Side-chain replacements in a minibinder against an ArsR family regulator

The target was an ArsR family transcriptional regulator from Bacillales: MTVSSHATIDELSACLKVLSDRTRLLMLKVMTKKAYCVCQLVEMFEMSQPAVSQHIAKLKQMHLLTESRKGQWRFYTLNKRAPQYELAMAVLEQIAIDDVTLCAVLENERSADC

The starting design was a 67-residue minibinder: GRARVRAFFRAFNRLQDELEEVVGRLYAQGIGDDEGPEVQVVRRAYDAVSTEFFAALRELAAEEANQ

In silico complex, binder last:
Amino acid sequence: MTVSSHATIDELSACLKVLSDRTRLLMLKVMTKKAYCVCQLVEMFEMSQPAVSQHIAKLKQMHLLTESRKGQWRFYTLNKRAPQYELAMAVLEQIAIDDVTLCAVLENERSADC
Amino acid sequence: GRARVRAFFRAFNRLQDELEEVVGRLYAQGIGDDEGPEVQVVRRAYDAVSTEFFAALRELAAEEANQ
């Protein structure tokens, strides 16, 4: 079995399940452009903070996010070194740039001052 | 005021680490459904801290408006 260059069925299935969530797709899509903290995502997605944080945890479990710190703030963005990075990008590229939900999320965006 | 708000951010960071650990453990055990009781305990703690955080923010805003 070639482990280091290809995903197992279980790994691929787990990654696809994480990617299939409507909210996580949108979070990853916006994170292709910049890093966001949880409080920004709460505002943008109009969700509770624990709900946003659980989505972040799931994306990090699949190694799809990298984290950086500014003071006590944690910022998340897409991990270009993720094992499934090319799969994730192929999925995200299917999202229409004028998708109504994506546009609404971006209209709610706040500065990175959090 | 501001010191209390900073303390809440430290609590949020600890809860995020805990949530990521629980989620990671469940996935390693082959449990892909993370709606179980262990996750819900951490989510409830997160929600409680968030409620107190917004209360602290409202108090800080009121204090600054009165100056």

All structures and outcomes here came from computer prediction, and none was measured.

The binder laid two helices, joined by a loop, across a mostly helical site. Target residues Q49, P50, S53 and Q54 formed the middle, with A57, K58, K60, Q61, M62 and V18 toward one end and Q72, W73 and R74 toward the other. The binder's first helix spanned the site, while its second met the middle. Each mutant was made from, and compared with, the best design so far, called the incumbent. Replacements always refer to binder positions.

The first mutant combined G24->Q and Y46->F. G24, in the first helix, had only grazed target Q61, whereas Y46, in the second, lay against target Q49, P50 and S53 and hydrogen bonded to S53. The calculation disfavored the pair. It gave no reliable bound arrangement, so new contacts could not be read. Phenylalanine lacks tyrosine's hydroxyl, making a lost hydrogen bond one plausible cause, but the added bulk at position 24 could also have mattered.

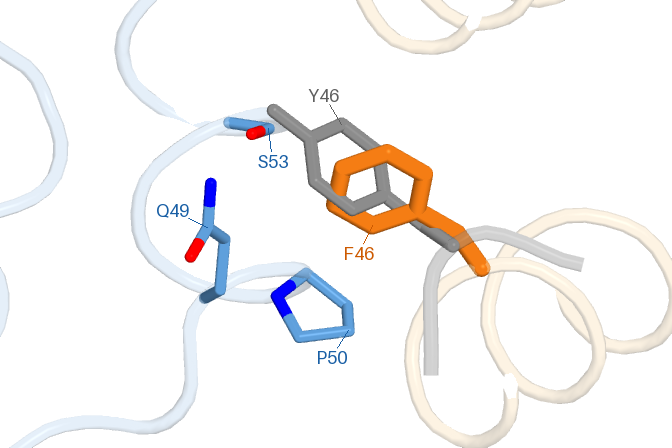
Y46->F beside target Q49, P50 and S53, with the old side chain gray, the new one orange and target residues blue. These views use one predicted model apiece and draw its polar contacts as dashes; only those that persist from model to model count as bonds in the text.

Next came E20->I and R43->A. In the first helix, E20 had touched target A57 and formed salt bridges with K60 and R74, close to the target's acidic E67. In the second, R43 had hydrogen bonded to target Q54. This mutant was strongly favored and became the incumbent. I20 rested on target A57, A43 hardly reached the target, and binder L19, V23 and A28 gained contacts with target P50, Q54 and Q61, respectively. Nonpolar packing and relief from charge repulsion may have outweighed the lost salt bridges and hydrogen bonds, though neither replacement was tested alone.

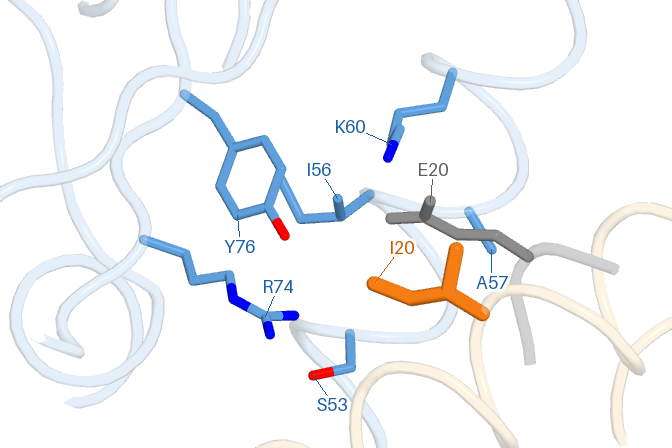
E20->I among target S53, I56, A57, K60, R74 and Y76.

Y27->F and Y46->A altered two tyrosines. Y27, late in the first helix, had leaned on target V18, K58 and Q61, and Y46 still met target Q49, P50 and S53. Together the replacements were expected to hurt badly, and the binder could not be placed with confidence. Alanine removed a whole ring from the middle of the interface, which seemed a likelier cause than the missing hydroxyl at position 27.

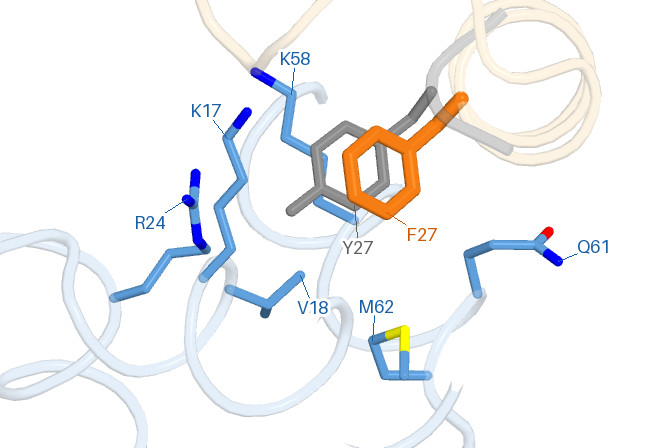
Y27->F near target V18, K58, Q61 and M62.

Another mutant paired F9->M with Y46->W. F9, early in the first helix, had sat against target Q72 and W73, while Y46 supplied its hydrogen bond to target S53. The calculation heavily disfavored this combination and found no dependable complex. Methionine gave up an aromatic contact and tryptophan changed the shape of a central side chain, so either might have been responsible.

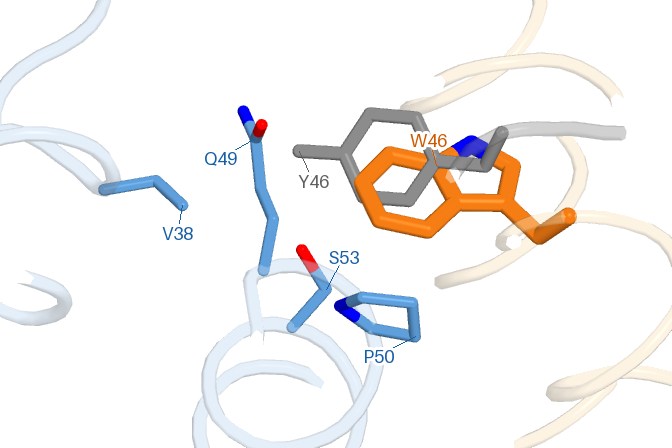
Y46->W with target V38, Q49, P50 and S53.

R6->T and R10->S removed two arginines from the first helix, each of which had just brushed target Q72. They were expected to make little difference and were not kept. T6 had no lasting contact, and S10 stayed at the fringe of target Q72. Apparently neither positive charge had contributed much.

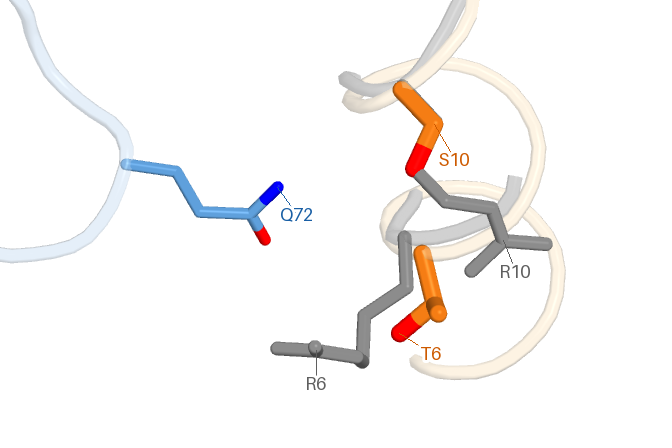
R10->S and R6->T near target Q72.

F12->Y added a hydroxyl to a first-helix ring that had rested against target Q49. This single replacement was expected to help greatly, and it was carried forward. Y12 kept the packing and added a hydrogen bond to Q49, while binder Q16, Y46 and F54 picked up packing against target V38, S53 and W73, respectively. A glutamine amide can both donate and accept hydrogen bonds, so the gain probably came from giving it a partner without sacrificing the ring.

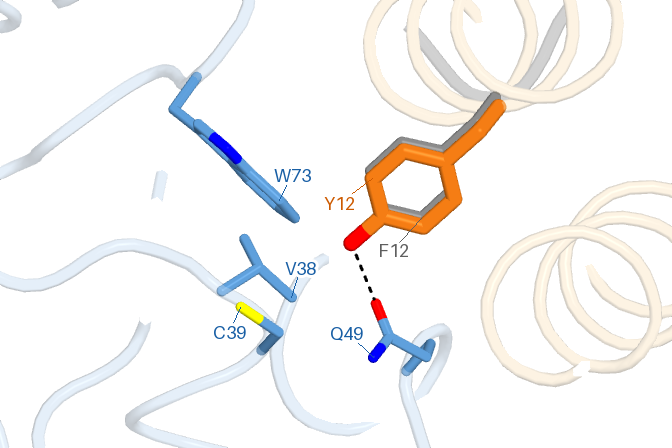
F12->Y beside target V38, C39, Q49 and W73.

G24->I, Y46->R and F53->L were then made together. G24 had skimmed target A57 and Q61, Y46 now hydrogen bonded to both target Q49 and S53, and F53, in the second helix, touched target W73. The mutant was strongly disfavored, with no trustworthy bound model. Flexible, charged arginine was probably a poor stand-in for tyrosine, although crowding at position 24 or the lost ring at 53 could have contributed.

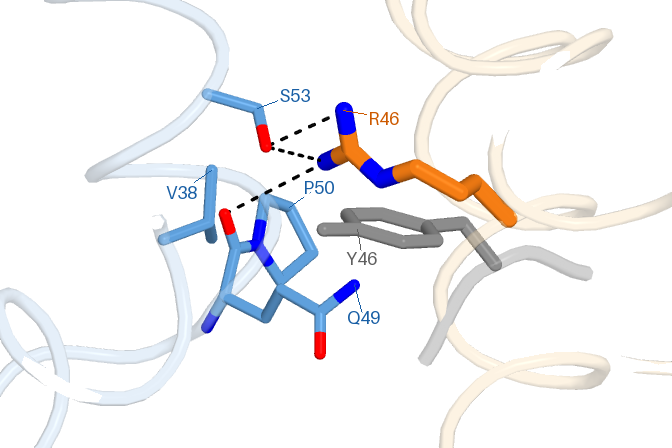
Y46->R with target V38, Q49, P50 and S53.

The next mutant carried A7->R, G32->D and L57->R. A7, in the first helix, had no consistent partner, G32 in the loop barely reached target K58, and L57 in the second helix lay on target W73. The calculation favored this set, and all three entered the incumbent. D32 formed a salt bridge with target K58, R57 hydrogen bonded to the backbone of target C114, and R7 remained without a partner. The two new polar contacts were the likely source of the gain, despite some packing lost elsewhere, but their shares could not be separated.

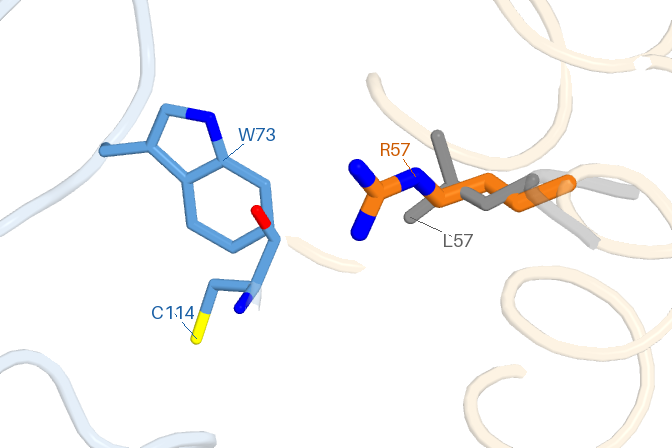
L57->R near target W73 and C114.

N13->E came with A43->I. N13, in the first helix, had nestled against target Q72 and R74, and A43 lay at the edge of target P50 and Q54. These replacements were expected to hurt severely, and no convincing complex emerged. Glutamate near an arginine might look attractive, but binder D17 already paired with target R74. A second acid may have been unwelcome there, or branched isoleucine may have fitted poorly at position 43.

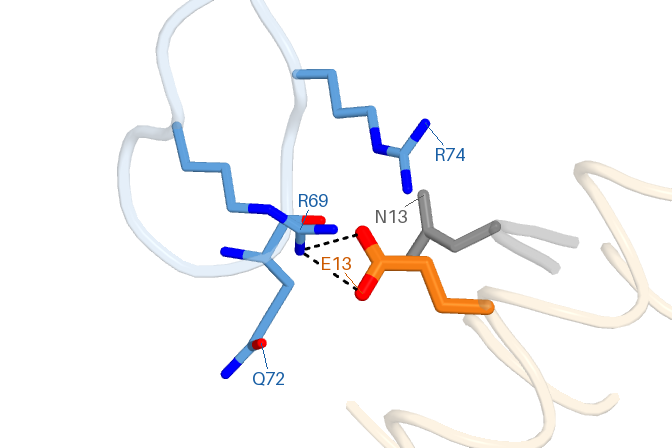
N13->E beside target R69, Q72 and R74.

Q16->K and F53->Y changed one residue in each helix. Q16 had contacted target V38, and F53 had contacted target W73. The pair was disfavored by a wide margin, leaving the binder's placement uncertain. Lysine would have brought a positive charge near the target's nonpolar V38 and positive R74, a plausible penalty, though the extra hydroxyl at position 53 could not be ruled out.

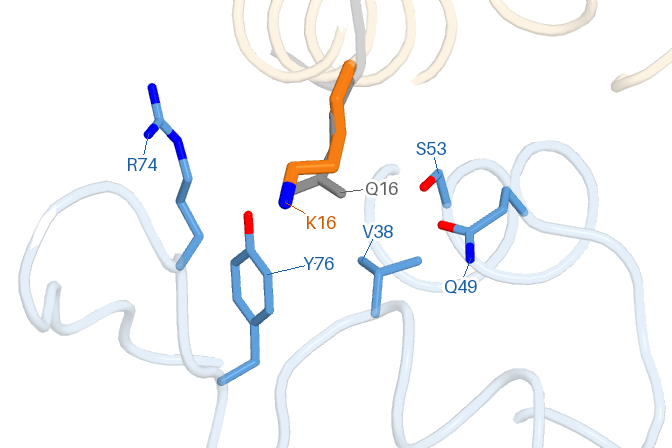
Q16->K, overlaid on the earlier design's pose, with target V38, Q49, S53, R74 and Y76.

Y46->W was then tried by itself. The tyrosine had hydrogen bonded to target Q49 and S53 while lying against Q49 and P50. The calculation strongly disfavored the replacement. W46 still pressed against all three target residues but made neither hydrogen bond. This suggested that a larger aromatic surface could not substitute for a well-placed hydroxyl, in keeping with the earlier mutants at this position.

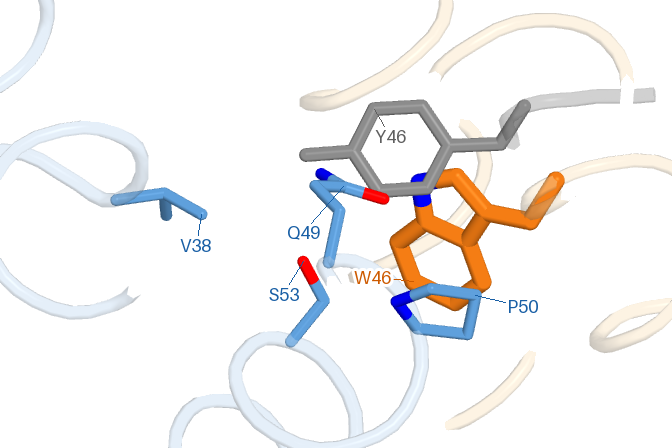
Y46->W among target V38, Q49, P50 and S53.

G1->S and A62->E changed the first residue of the chain and one late in the second helix, neither of which had steadily touched the target. The calculation was essentially indifferent, and the incumbent stayed. The new residues also lacked partners, which presumably explained the result.

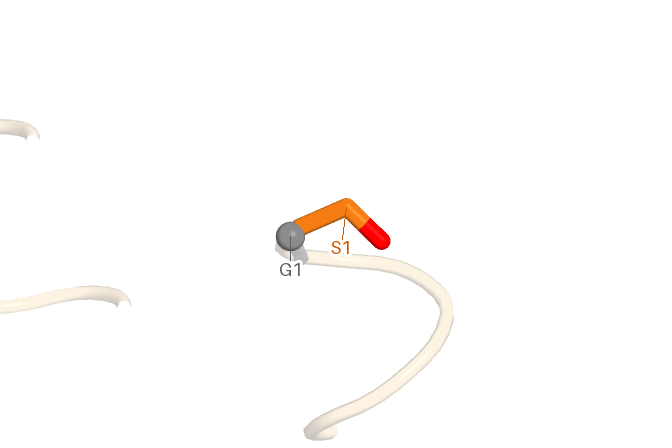
G1->S, with no target residue close enough to be drawn.

F9->I, I20->K and F54->Q replaced three nonpolar side chains. F9 had met target Q72 and W73, I20 had covered target S53 and A57, and F54, in the second helix, had touched target C39. The combination was expected to hurt greatly and yielded no reliable arrangement. Lost hydrophobic packing was a reasonable explanation, perhaps compounded by placing a lysine near target K60, but no single replacement could be blamed.

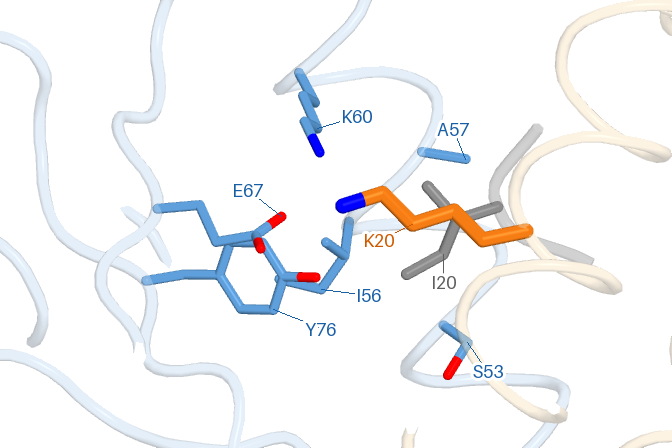
I20->K, overlaid on the earlier design's pose, with target S53, A57, K60 and E67.

G24->S put a small side chain where glycine had lightly touched target A57 and Q61. It was expected neither to help nor to hurt appreciably, and glycine was retained. S24 did hydrogen bond to the backbone of target A57. Such a bond may merely repay the cost of displacing water, so a new contact need not improve predicted binding.

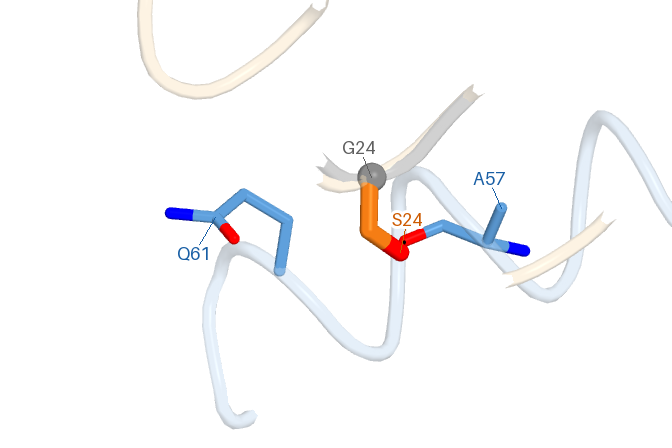
G24->S next to target A57 and Q61.

Y46->F, S50->R and F54->L all fell along the second helix. Y46 had bonded to target Q49 and S53, S50 had touched target Q49, and F54 had reached target C39. This mutant was heavily disfavored. F46 kept its packing but lost both hydrogen bonds, R50 still met target Q49, and L54 had no stable contact. The result again pointed toward the tyrosine hydroxyl, although the other two replacements may have shared the cost.

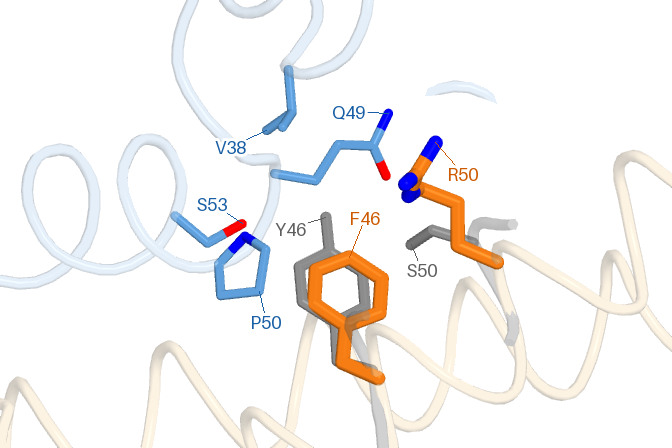
Y46->F and S50->R with target V38, Q49, P50 and S53.

Y27->L was combined with V39->E. Y27 had spread across target V18, K58, Q61 and M62, while V39, in the second helix, scarcely met target Q54. The pair was expected to hurt and was not adopted. E39 gained a hydrogen bond to target Q54, but L27 reached only target K58 and Q61, and neighboring binder residues V23 and A28 lost contacts. Leucine was probably too small to cover the patch that the ring had spanned.

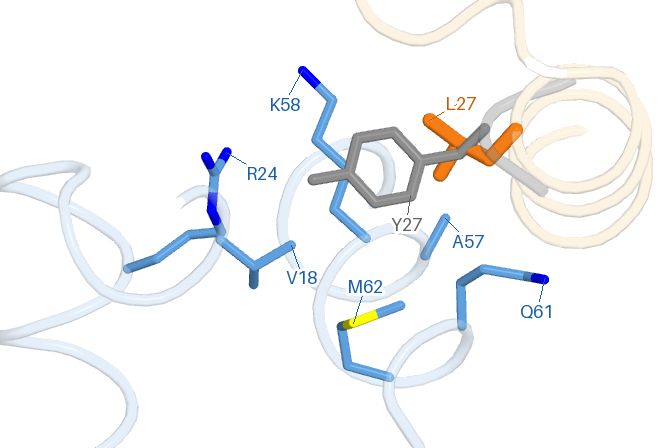
Y27->L near target V18, K58, Q61 and M62.

The best design overall carried A7->R, F12->Y, E20->I, G32->D, R43->A and L57->R, and the calculation favored it far above the start. Its sequence was: GRARVRRFFRAYNRLQDELIEVVGRLYAQGIDDDEGPEVQVVARAYDAVSTEFFAARRELAAEEANQ

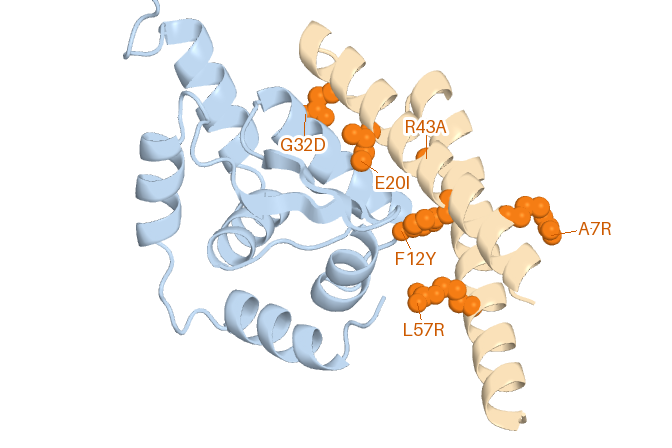
The whole final complex, with the target pale blue, the binder pale orange and side chains that differ from the start as orange spheres.

In this confidently modelled interface, the predictions favored tyrosines at binder positions 12 and 46, combining ring packing with hydrogen bonds to target Q49 and, from Y46, to target S53. Around them, the favored design had nonpolar side chains at 19, 20 and 23 along the target helix, a large ring at 27 reaching target V18 and M62, and phenylalanines at 9, 53 and 54 against target W73 or C39. It kept neutral amides at 13 and 16 and small residues at 24 and 43. Acids at 17, 32 and 34 paired with target R74 or K58, and arginine at 57 reached the backbone of target C114.

The predictions argued most consistently against replacing Y46. With less certainty, because the replacements came in groups, they also argued against removing the other interface rings or placing charges at 13, 16 and 20. Changes confined to positions with little or no target contact offered no predicted gain.